Designing a minibinder against a DUF2203 domain-containing protein

The target is a DUF2203 domain-containing protein from Elusimicrobiota bacterium.

Target sequence: MRYFSVKEAEALIGDLEEIFARARALRDQAEKKAQNVRALEEADTDPASAALERGQLMFLANGINECLGQVAALGAVPKGLDPALVDFPHRLDGREVYLCWSAGEKNISHYHGIEEGFGGRTPLPKKKAAS

Starting binder sequence: MLSPEEETEIFQLAIIFSLKYGVTGSIEKVEEAMRELAKEHPKEAKVIKNAFEEFLEIVRRRRRRRR

This is the structural model for those sequences.
Amino acid sequence: MRYFSVKEAEALIGDLEEIFARARALRDQAEKKAQNVRALEEADTDPASAALERGQLMFLANGINECLGQVAALGAVPKGLDPALVDFPHRLDGREVYLCWSAGEKNISHYHGIEEGFGGRTPLPKKKAAS
Amino acid sequence: MLSPEEETEIFQLAIIFSLKYGVTGSIEKVEEAMRELAKEHPKEAKVIKNAFEEFLEIVRRRRRRRR
């Protein structure tokens, strides 16, 4: 398992923004496709179209999962798409925690315990200016 | 603590189950799978439930509005 410093995690923010922009666009498409599938299933008059639309939905779902795999390949953990949330394994005072990032944040400024989530996050201790 | 790959696989599984089975009216099956997975990984239970709920909402929106 890789542990990130704050600086190492911050270096990935640009890549993560691009990955999640793509993942969320796919999620929006999947949402519309899911509505089509449900309408066709409910009408039950065109099973071939329903099967085709289900296949297209699963293609979109697999695309989202490919994006999540790219995050995992960086050593980080995706925790949500809306909002886009990423955790980075980190050691703080000998304790294992997650550094926490949400899309739109320009730096890494919070952490939480392994069993906690984004809503339980705590500001990182402030660092003194270099002397 | 699960590796990043292991946690990501749980999230990926939640997406597939929620979309594949949710659109055919199998919401209860998806919720059961969520509960079983959370029992197997008690430290990650909150993350697991959040992952399933995020994608179940895509499917649930139409059903809830009709009542």
């Amino acid at each position: 398992m890789r542990y990130f410093s704050v600086k190492e995690a911050e270096a990935l923010i640009g890549d993560l923004e691009e990955i999640f922009a793509r993942a969320r666009a796919l999620r929006d498409q999947a949402e519309k496709k899911a509505q089509n599938v449900r309408a066709l299933e409910e009408a039950d008059t065109d099973p071939a179209s329903a099967a085709l639309e289900r296949g297209q939905l699963m293609f979109l779902a697999n695309g989202i999962n490919e994006c999540l795999g790219q995050v995992a390949a960086l050593g980080a953990v995706p925790k949500g798409l809306d909002p886009a949330l990423v955790d980075f394994p980190h050691r703080l005072d000998g304790r294992e925690v997650y550094l926490c990032w949400s899309a739109g944040e320009k730096n890494i400024s919070h952490y939480h315990g392994i069993e906690e989530g984004f809503g339980g996050r705590t500001p990182l201790p402030k660092k003194k200016a270099a002397s | 603590m699960l590796s990043p790959e292991e946690e990501t696989e749980i999230f990926q599984l939640a997406i597939i189950f929620s979309l594949k089975y949710g659109v055919t009216g199998s919401i209860e099956k998806v919720e059961e799978a969520m509960r079983e997975l959370a029992k197997e990984h008690p430290k990650e239970a909150k993350v697991i439930k959040n992952a399933f709920e995020e994608f179940l909402e895509i499917v649930r929106r139409r059903r809830r509005r009709r009542r």

Every structure and binding outcome described here is a computational prediction, with no measurement behind it.

1. What does E7Q, in the first helix of the starting binder, do to the interaction? Prediction: Computed binding goes up. E7 lies against target V77, hydrogen-bonds to target Y98 and forms a salt bridge with target K79. Glutamine keeps the V77 and Y98 contacts but gives up the bridge. Elsewhere, binder R63 pairs with target E31, and binder K43 leaves target E115. A neutral amide may be cheaper to bury than a charged carboxylate, though the contacts alone do not explain the gain. The E7Q variant becomes the current lead.

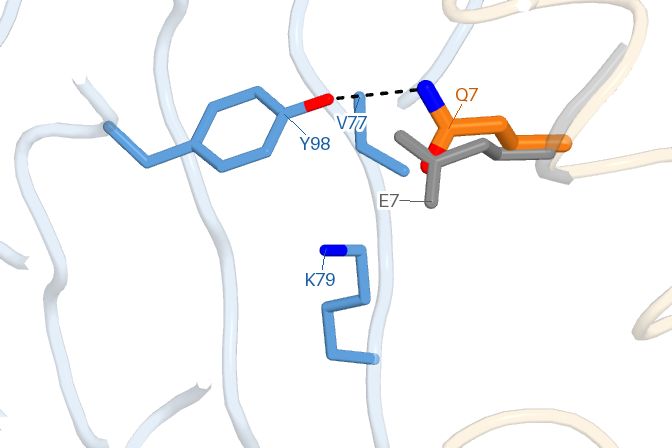
E7Q beside target V77, K79 and Y98, with the old side chain in gray, the new one in orange and target residues in blue. Only one of the repeated predictions is pictured each time, with dashes for its possible hydrogen bonds; the text follows the consensus of the predictions, so the two can differ.

2. How does the current lead respond to P4Q in the first helix together with R61E near its C-terminus? Prediction: The modelled interaction gets much weaker. P4 rests on target M1, G75 and V77, and glutamine loses G75. R61 only grazes target Q35, while glutamate finds no steady partner. Losing proline's compact ring could loosen this end of the helix, and a new negative charge could be unwelcome near target E31. Either substitution might be responsible, and neither is kept.

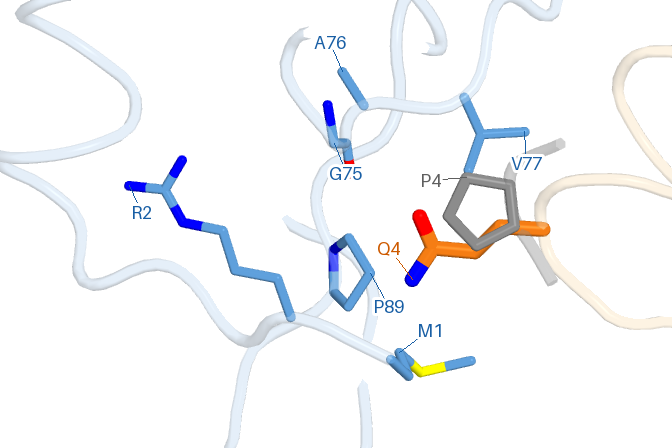
P4Q with target M1, G75, V77 and nearby residues.

3. What about P4L, paired with G25S in the loop after the first helix? Prediction: This variant underperforms badly in silico. No reliable binding pose emerges, so there are no new contacts to compare. In the current lead, P4 sits on target M1, G75 and V77, and G25 brushes target R38. Leucine may fit poorly in proline's place, or the loop may need glycine's flexibility. Both variants that replace P4 carry a second substitution, so proline's importance remains a suspicion.

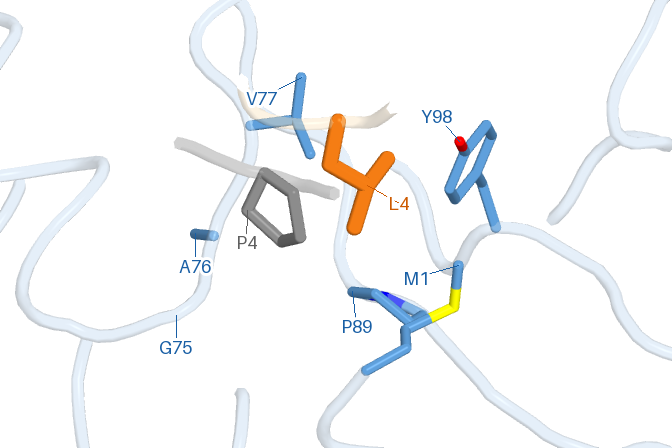
P4L with target M1, G75, V77 and their neighbours.

4. What happens when F11W enlarges an aromatic side chain in the first helix? Prediction: Computed binding goes down. F11 nestles between helical L68 of the target and its strand residues P78, K79 and G80. Tryptophan hydrogen-bonds to the P78 backbone and still touches K79 and G80, but loses its packing against L68 and P78. The bridge from binder R63 to target E31 also disappears. The larger ring seems to fit this site less well, despite its hydrogen bond, and the current lead is unchanged.

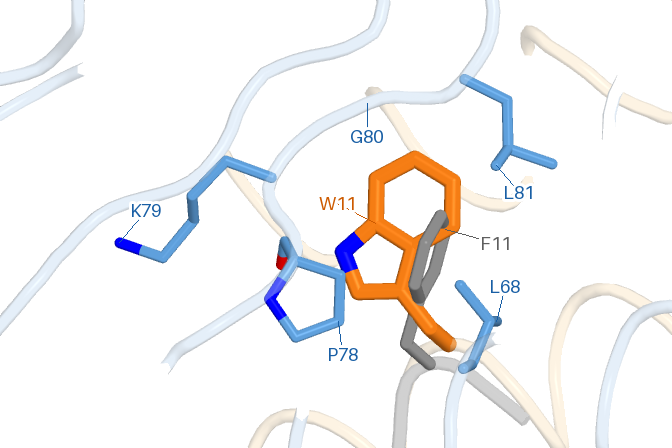
F11W among target L68, P78, K79, G80 and L81.

5. How does F11L fare alongside V47W in the third helix? Prediction: The pair outperforms the current lead in silico. Leucine preserves phenylalanine's contacts with target L68, P78, K79 and G80. V47 simply leans on target K79, whereas tryptophan also hydrogen-bonds to that residue's backbone. Binder Q7 gains a hydrogen bond to K79 too, and binder K43 returns to target E115, although the T8 contact with target L68 and the R63 bridge to target E31 are lost. A closer grip around K79 is a plausible explanation, but credit cannot be divided between the substitutions. Both carry forward.

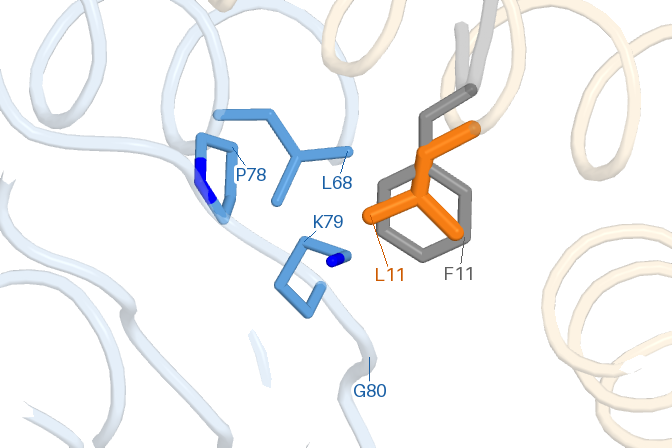
F11L against target L68, P78, K79 and G80.

6. Does I10R, a charge placed in the first helix, change anything? Prediction: Computed binding drops sharply. Neither isoleucine nor arginine holds a steady contact with the target, yet the binder shifts. Its I16, K20 and V23 come away from target A61, M58 and A34, respectively, while its I15 picks up target I64 and L81. The effect looks indirect: I10 may help the binder's own helices pack, a job that suits a hydrophobic residue better than a charged one. Isoleucine stays.

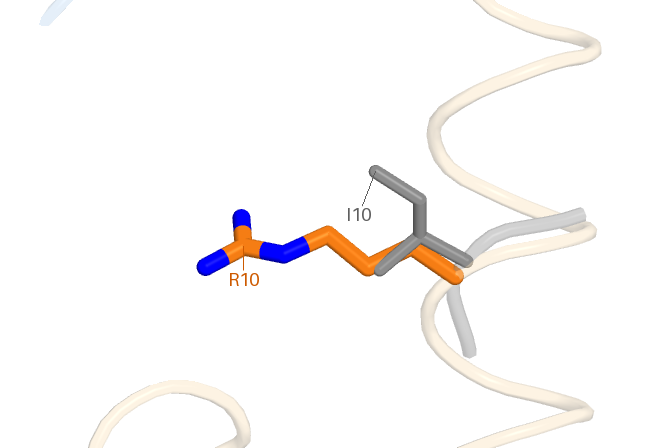
I10R, with no target residue close enough to be drawn.

7. What follows from G22I, which adds a side chain just past the first helix? Prediction: The modelled interaction is about as strong as before. Glycine has no steady partner, while isoleucine reaches target E31, A34 and Q35. The pose moves, however, and binder I16 loses target M58 and A61, with binder K20 also leaving M58. The new packing apparently offsets the lost packing without adding to it. The substitution is not adopted.

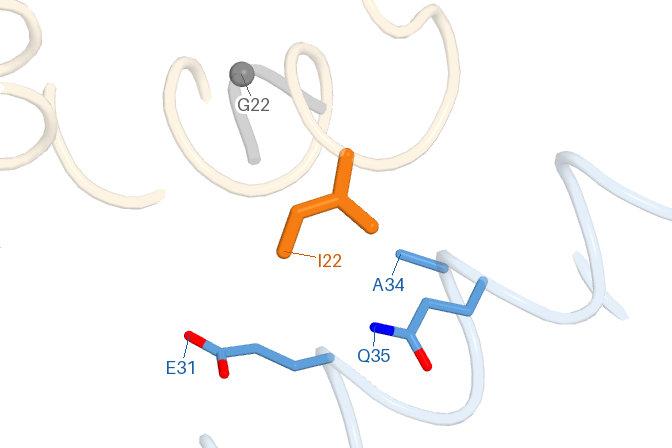
G22I near target E31, A34 and Q35, with the old binder laid onto the new pose.

8. Does the position of a branch matter in L19I, late in the first helix? Prediction: Computed binding is essentially unchanged. Leucine and isoleucine both lie against L57 and A61 on a target helix. They share the same size and hydrophobic character, and this patch appears to accept either shape. The current lead keeps L19.

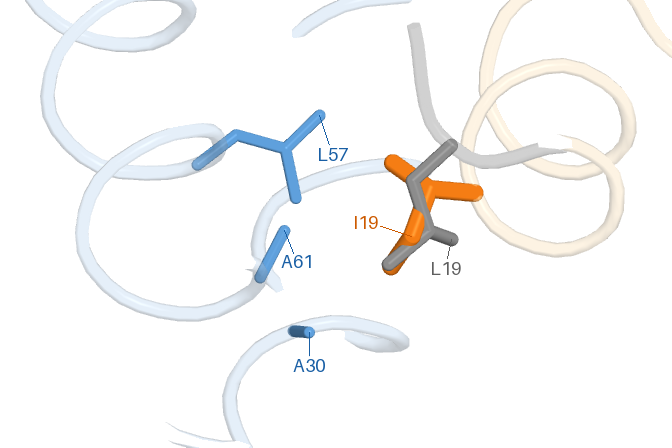
L19I facing target A30, L57 and A61.

9. What is the effect of reversing a charge in the third helix with E54R? Prediction: The variant performs about level with the current lead in silico. E54 touches the target loop at L81 and D82 and hydrogen-bonds to their backbone. Arginine bonds to the backbone of target K79 instead, and the pose shifts, drawing binder I16 and K20 off target M58. Backbone offers both hydrogen-bond donors and acceptors, which may be why either charge finds a partner. E54 is retained.

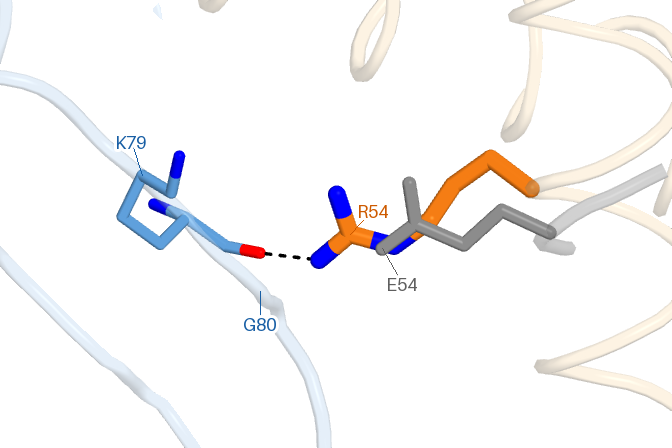
E54R beside target K79 and G80, with the old binder laid onto the new pose.

10. And F55L, at the next position along that helix? Prediction: Here the modelled interaction weakens greatly. F55 sits against target L81, which the shorter leucine scarcely reaches. Since this is the only substitution, the loss traces to position 55. The phenyl ring probably supplies the reach and surface needed to cover L81, and may also support the binder's fold. Phenylalanine remains.

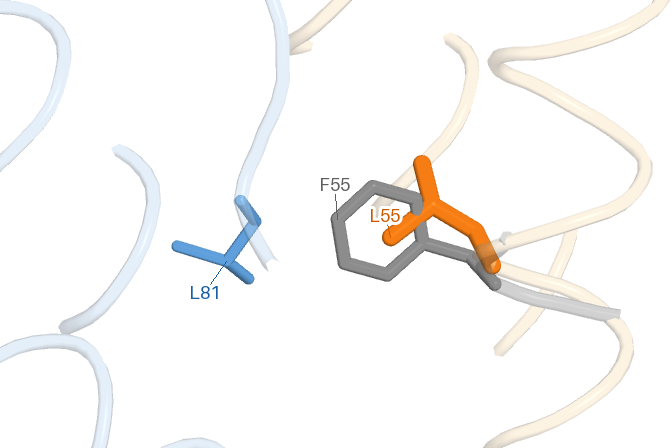
F55L next to target L81.

11. Where does I15V in the first helix, combined with R64E in the C-terminal tail, leave the design? Prediction: Computed binding falls a long way. I15 contacts target A61 and N65. Valine keeps N65 but exchanges A61 for target I64, and binder I16 loses A61 as well. Binder position 64 has no steady partner as either arginine or glutamate. Poorer packing on the target helix is a reasonable guess, but an effect of the tail's charge cannot be excluded. Neither substitution is taken up.

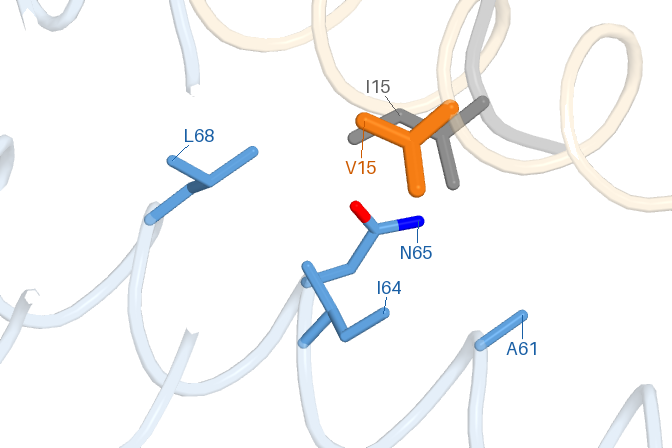
I15V with target A61, I64, N65 and L68.

12. How do T8I and L19S, toward opposite ends of the first helix, work together? Prediction: They underperform severely in silico, yielding no trustworthy pose. In the current lead, T8 meets target A72 and P78, and L19 covers target L57 and A61. A small, polar serine would probably leave that hydrophobic patch poorly covered, while isoleucine might crowd the site at position 8. The two effects cannot be separated, and the pair is dropped.

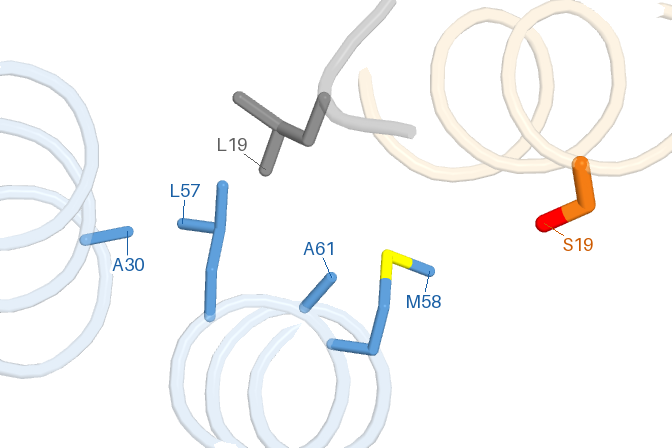
L19S near target A30, L57, M58 and A61, with the variant laid onto the earlier design's pose.

13. What does I15G do on its own? Prediction: The modelled interaction becomes far weaker, and the binder cannot be placed with confidence. Glycine removes the side chain that meets target A61 and N65, and its flexibility also tends to destabilize helices. Together with the valine-containing variant, this suggests that position 15 needs a substantial hydrophobic side chain. I15 is kept.

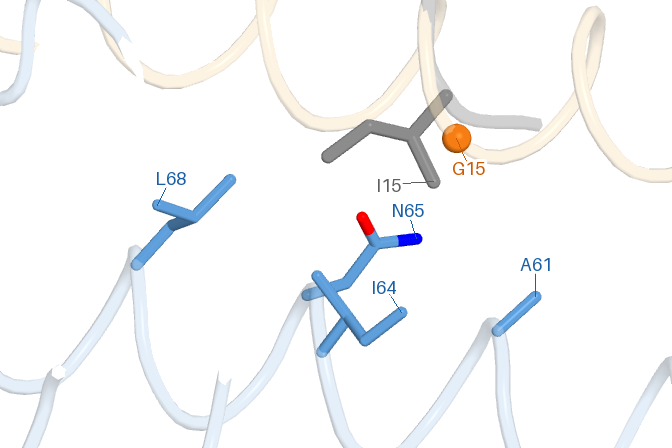
I15G opposite target A61, I64, N65 and L68.

14. What comes of L19M, which puts an unbranched side chain in the first helix? Prediction: Computed binding rises. Methionine holds leucine's contacts with target L57 and A61 and extends to A30 on another target helix. Nearby, binder K20 gains a backbone hydrogen bond with target R54, and binder T24 touches target R38 and hydrogen-bonds to target E41, though binder V23 leaves target L57. With isoleucine no different from leucine, methionine's length and flexibility may be what lets this region settle between the helices. L19M joins the current lead.

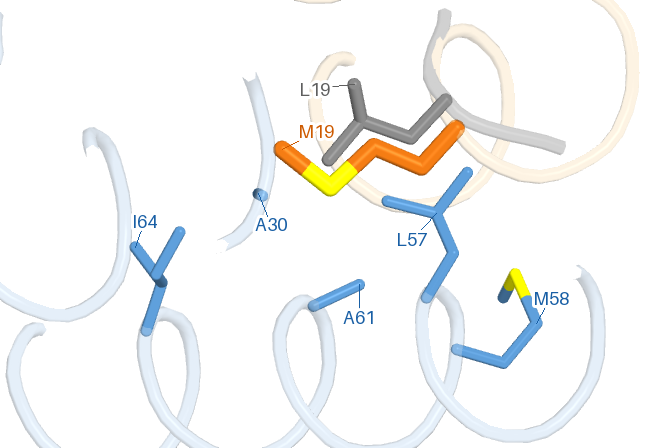
L19M among target A30, L57, M58, A61 and I64.

15. How does I10R behave with M19 in place? Prediction: Computed binding again goes down steeply. Position 10 still has no steady target partner, but binder T24 loses its contact with target R38 and its hydrogen bonds to target E41 and R54. A similar outcome in two backgrounds supports an indirect role for I10, although the contacts do not reveal the mechanism. The current lead stands.

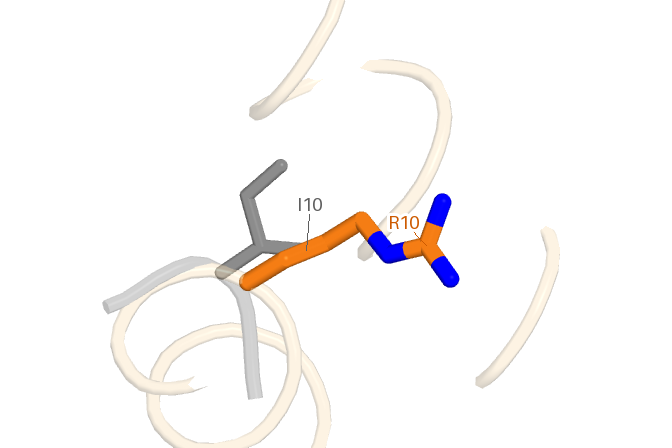
I10R in the M19 background, with no target residue near enough to be shown.

16. What happens when Q12E swaps an amide for a carboxylate in the first helix? Prediction: The modelled interaction gets drastically weaker, with no dependable pose. Q12 lies against target N65 and L68 and forms hydrogen bonds with N65, including one to its backbone. Glutamate has nearly the same shape, but its side chain cannot donate a hydrogen bond and brings a charge that is costly to bury. Either difference could explain the result. Q12 stays.

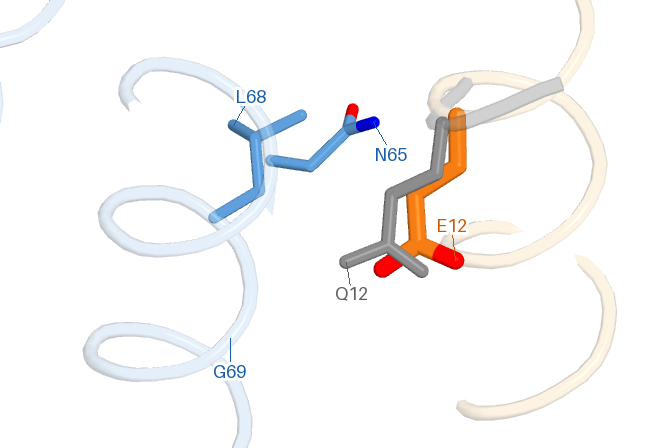
Q12E beside target N65, L68 and G69.

17. What if I10R is combined with K43E, in the loop before the third helix? Prediction: The combination falls far short of the current lead in silico. K43 forms a salt bridge with target E115, whereas glutamate has no steady contact and could be repelled. R10 still finds no partner. The pose shifts, and binder I15 and K20 lose target A61 and M58, respectively. Because I10R alone already causes a large predicted loss, the cost of K43E is uncertain. Neither is carried forward.

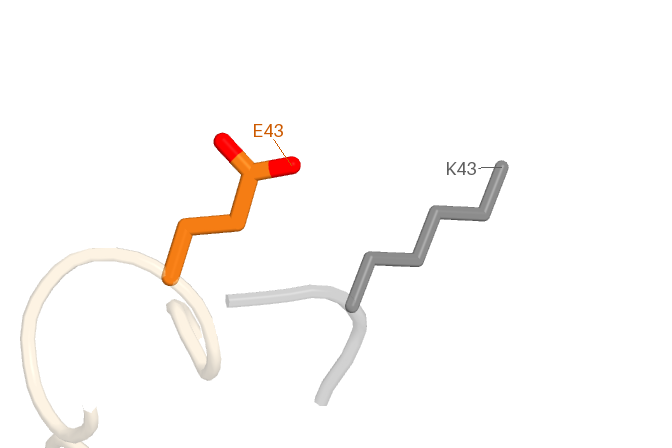
K43E, with the old binder laid onto the new pose and no target residue close enough to be drawn.

The best design overall is variant 14, carrying E7Q, F11L, L19M and V47W. It far outperforms the starting binder in silico, and its interface is predicted with confidence.

Final binder sequence: MLSPEEQTEILQLAIIFSMKYGVTGSIEKVEEAMRELAKEHPKEAKWIKNAFEEFLEIVRRRRRRRR

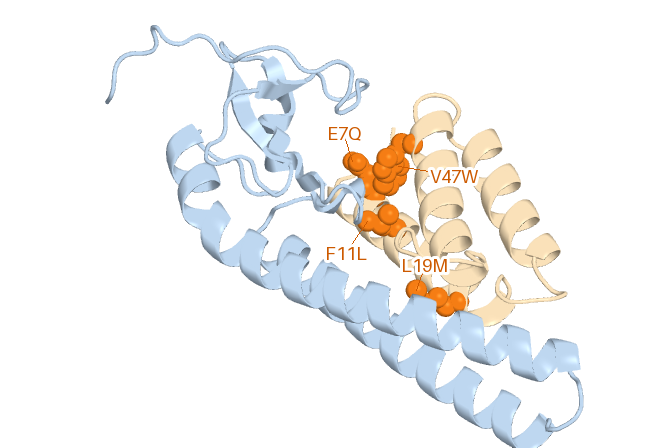
The whole final complex, with the target in pale blue, the binder in pale orange and the side chains that differ from the start as orange spheres.

The predictions favor a binder whose first helix lays hydrophobic side chains along the target's helices: a full-sized isoleucine at 15 against target A61 and N65, and a flexible methionine at 19 spanning target A30, L57 and A61. They also favor neutral glutamines, at 12 for target N65 and at 7 for target K79 and Y98. Around the target's P78 to L81 stretch, the preferred arrangement is binder L11 together with W47, plus the aromatic F55 on target L81. Binder positions 22 and 54 appear more tolerant, though the substitutions tried there shift the pose without predicted gain.

The clearest substitutions to avoid, by these predictions, are arginine at 10, tryptophan at 11, glutamate at 12, glycine at 15 and leucine at 55. Keeping binder P4, T8, G25, K43, R61 and R64 is the cautious choice, since the evidence against replacing them comes only from paired substitutions.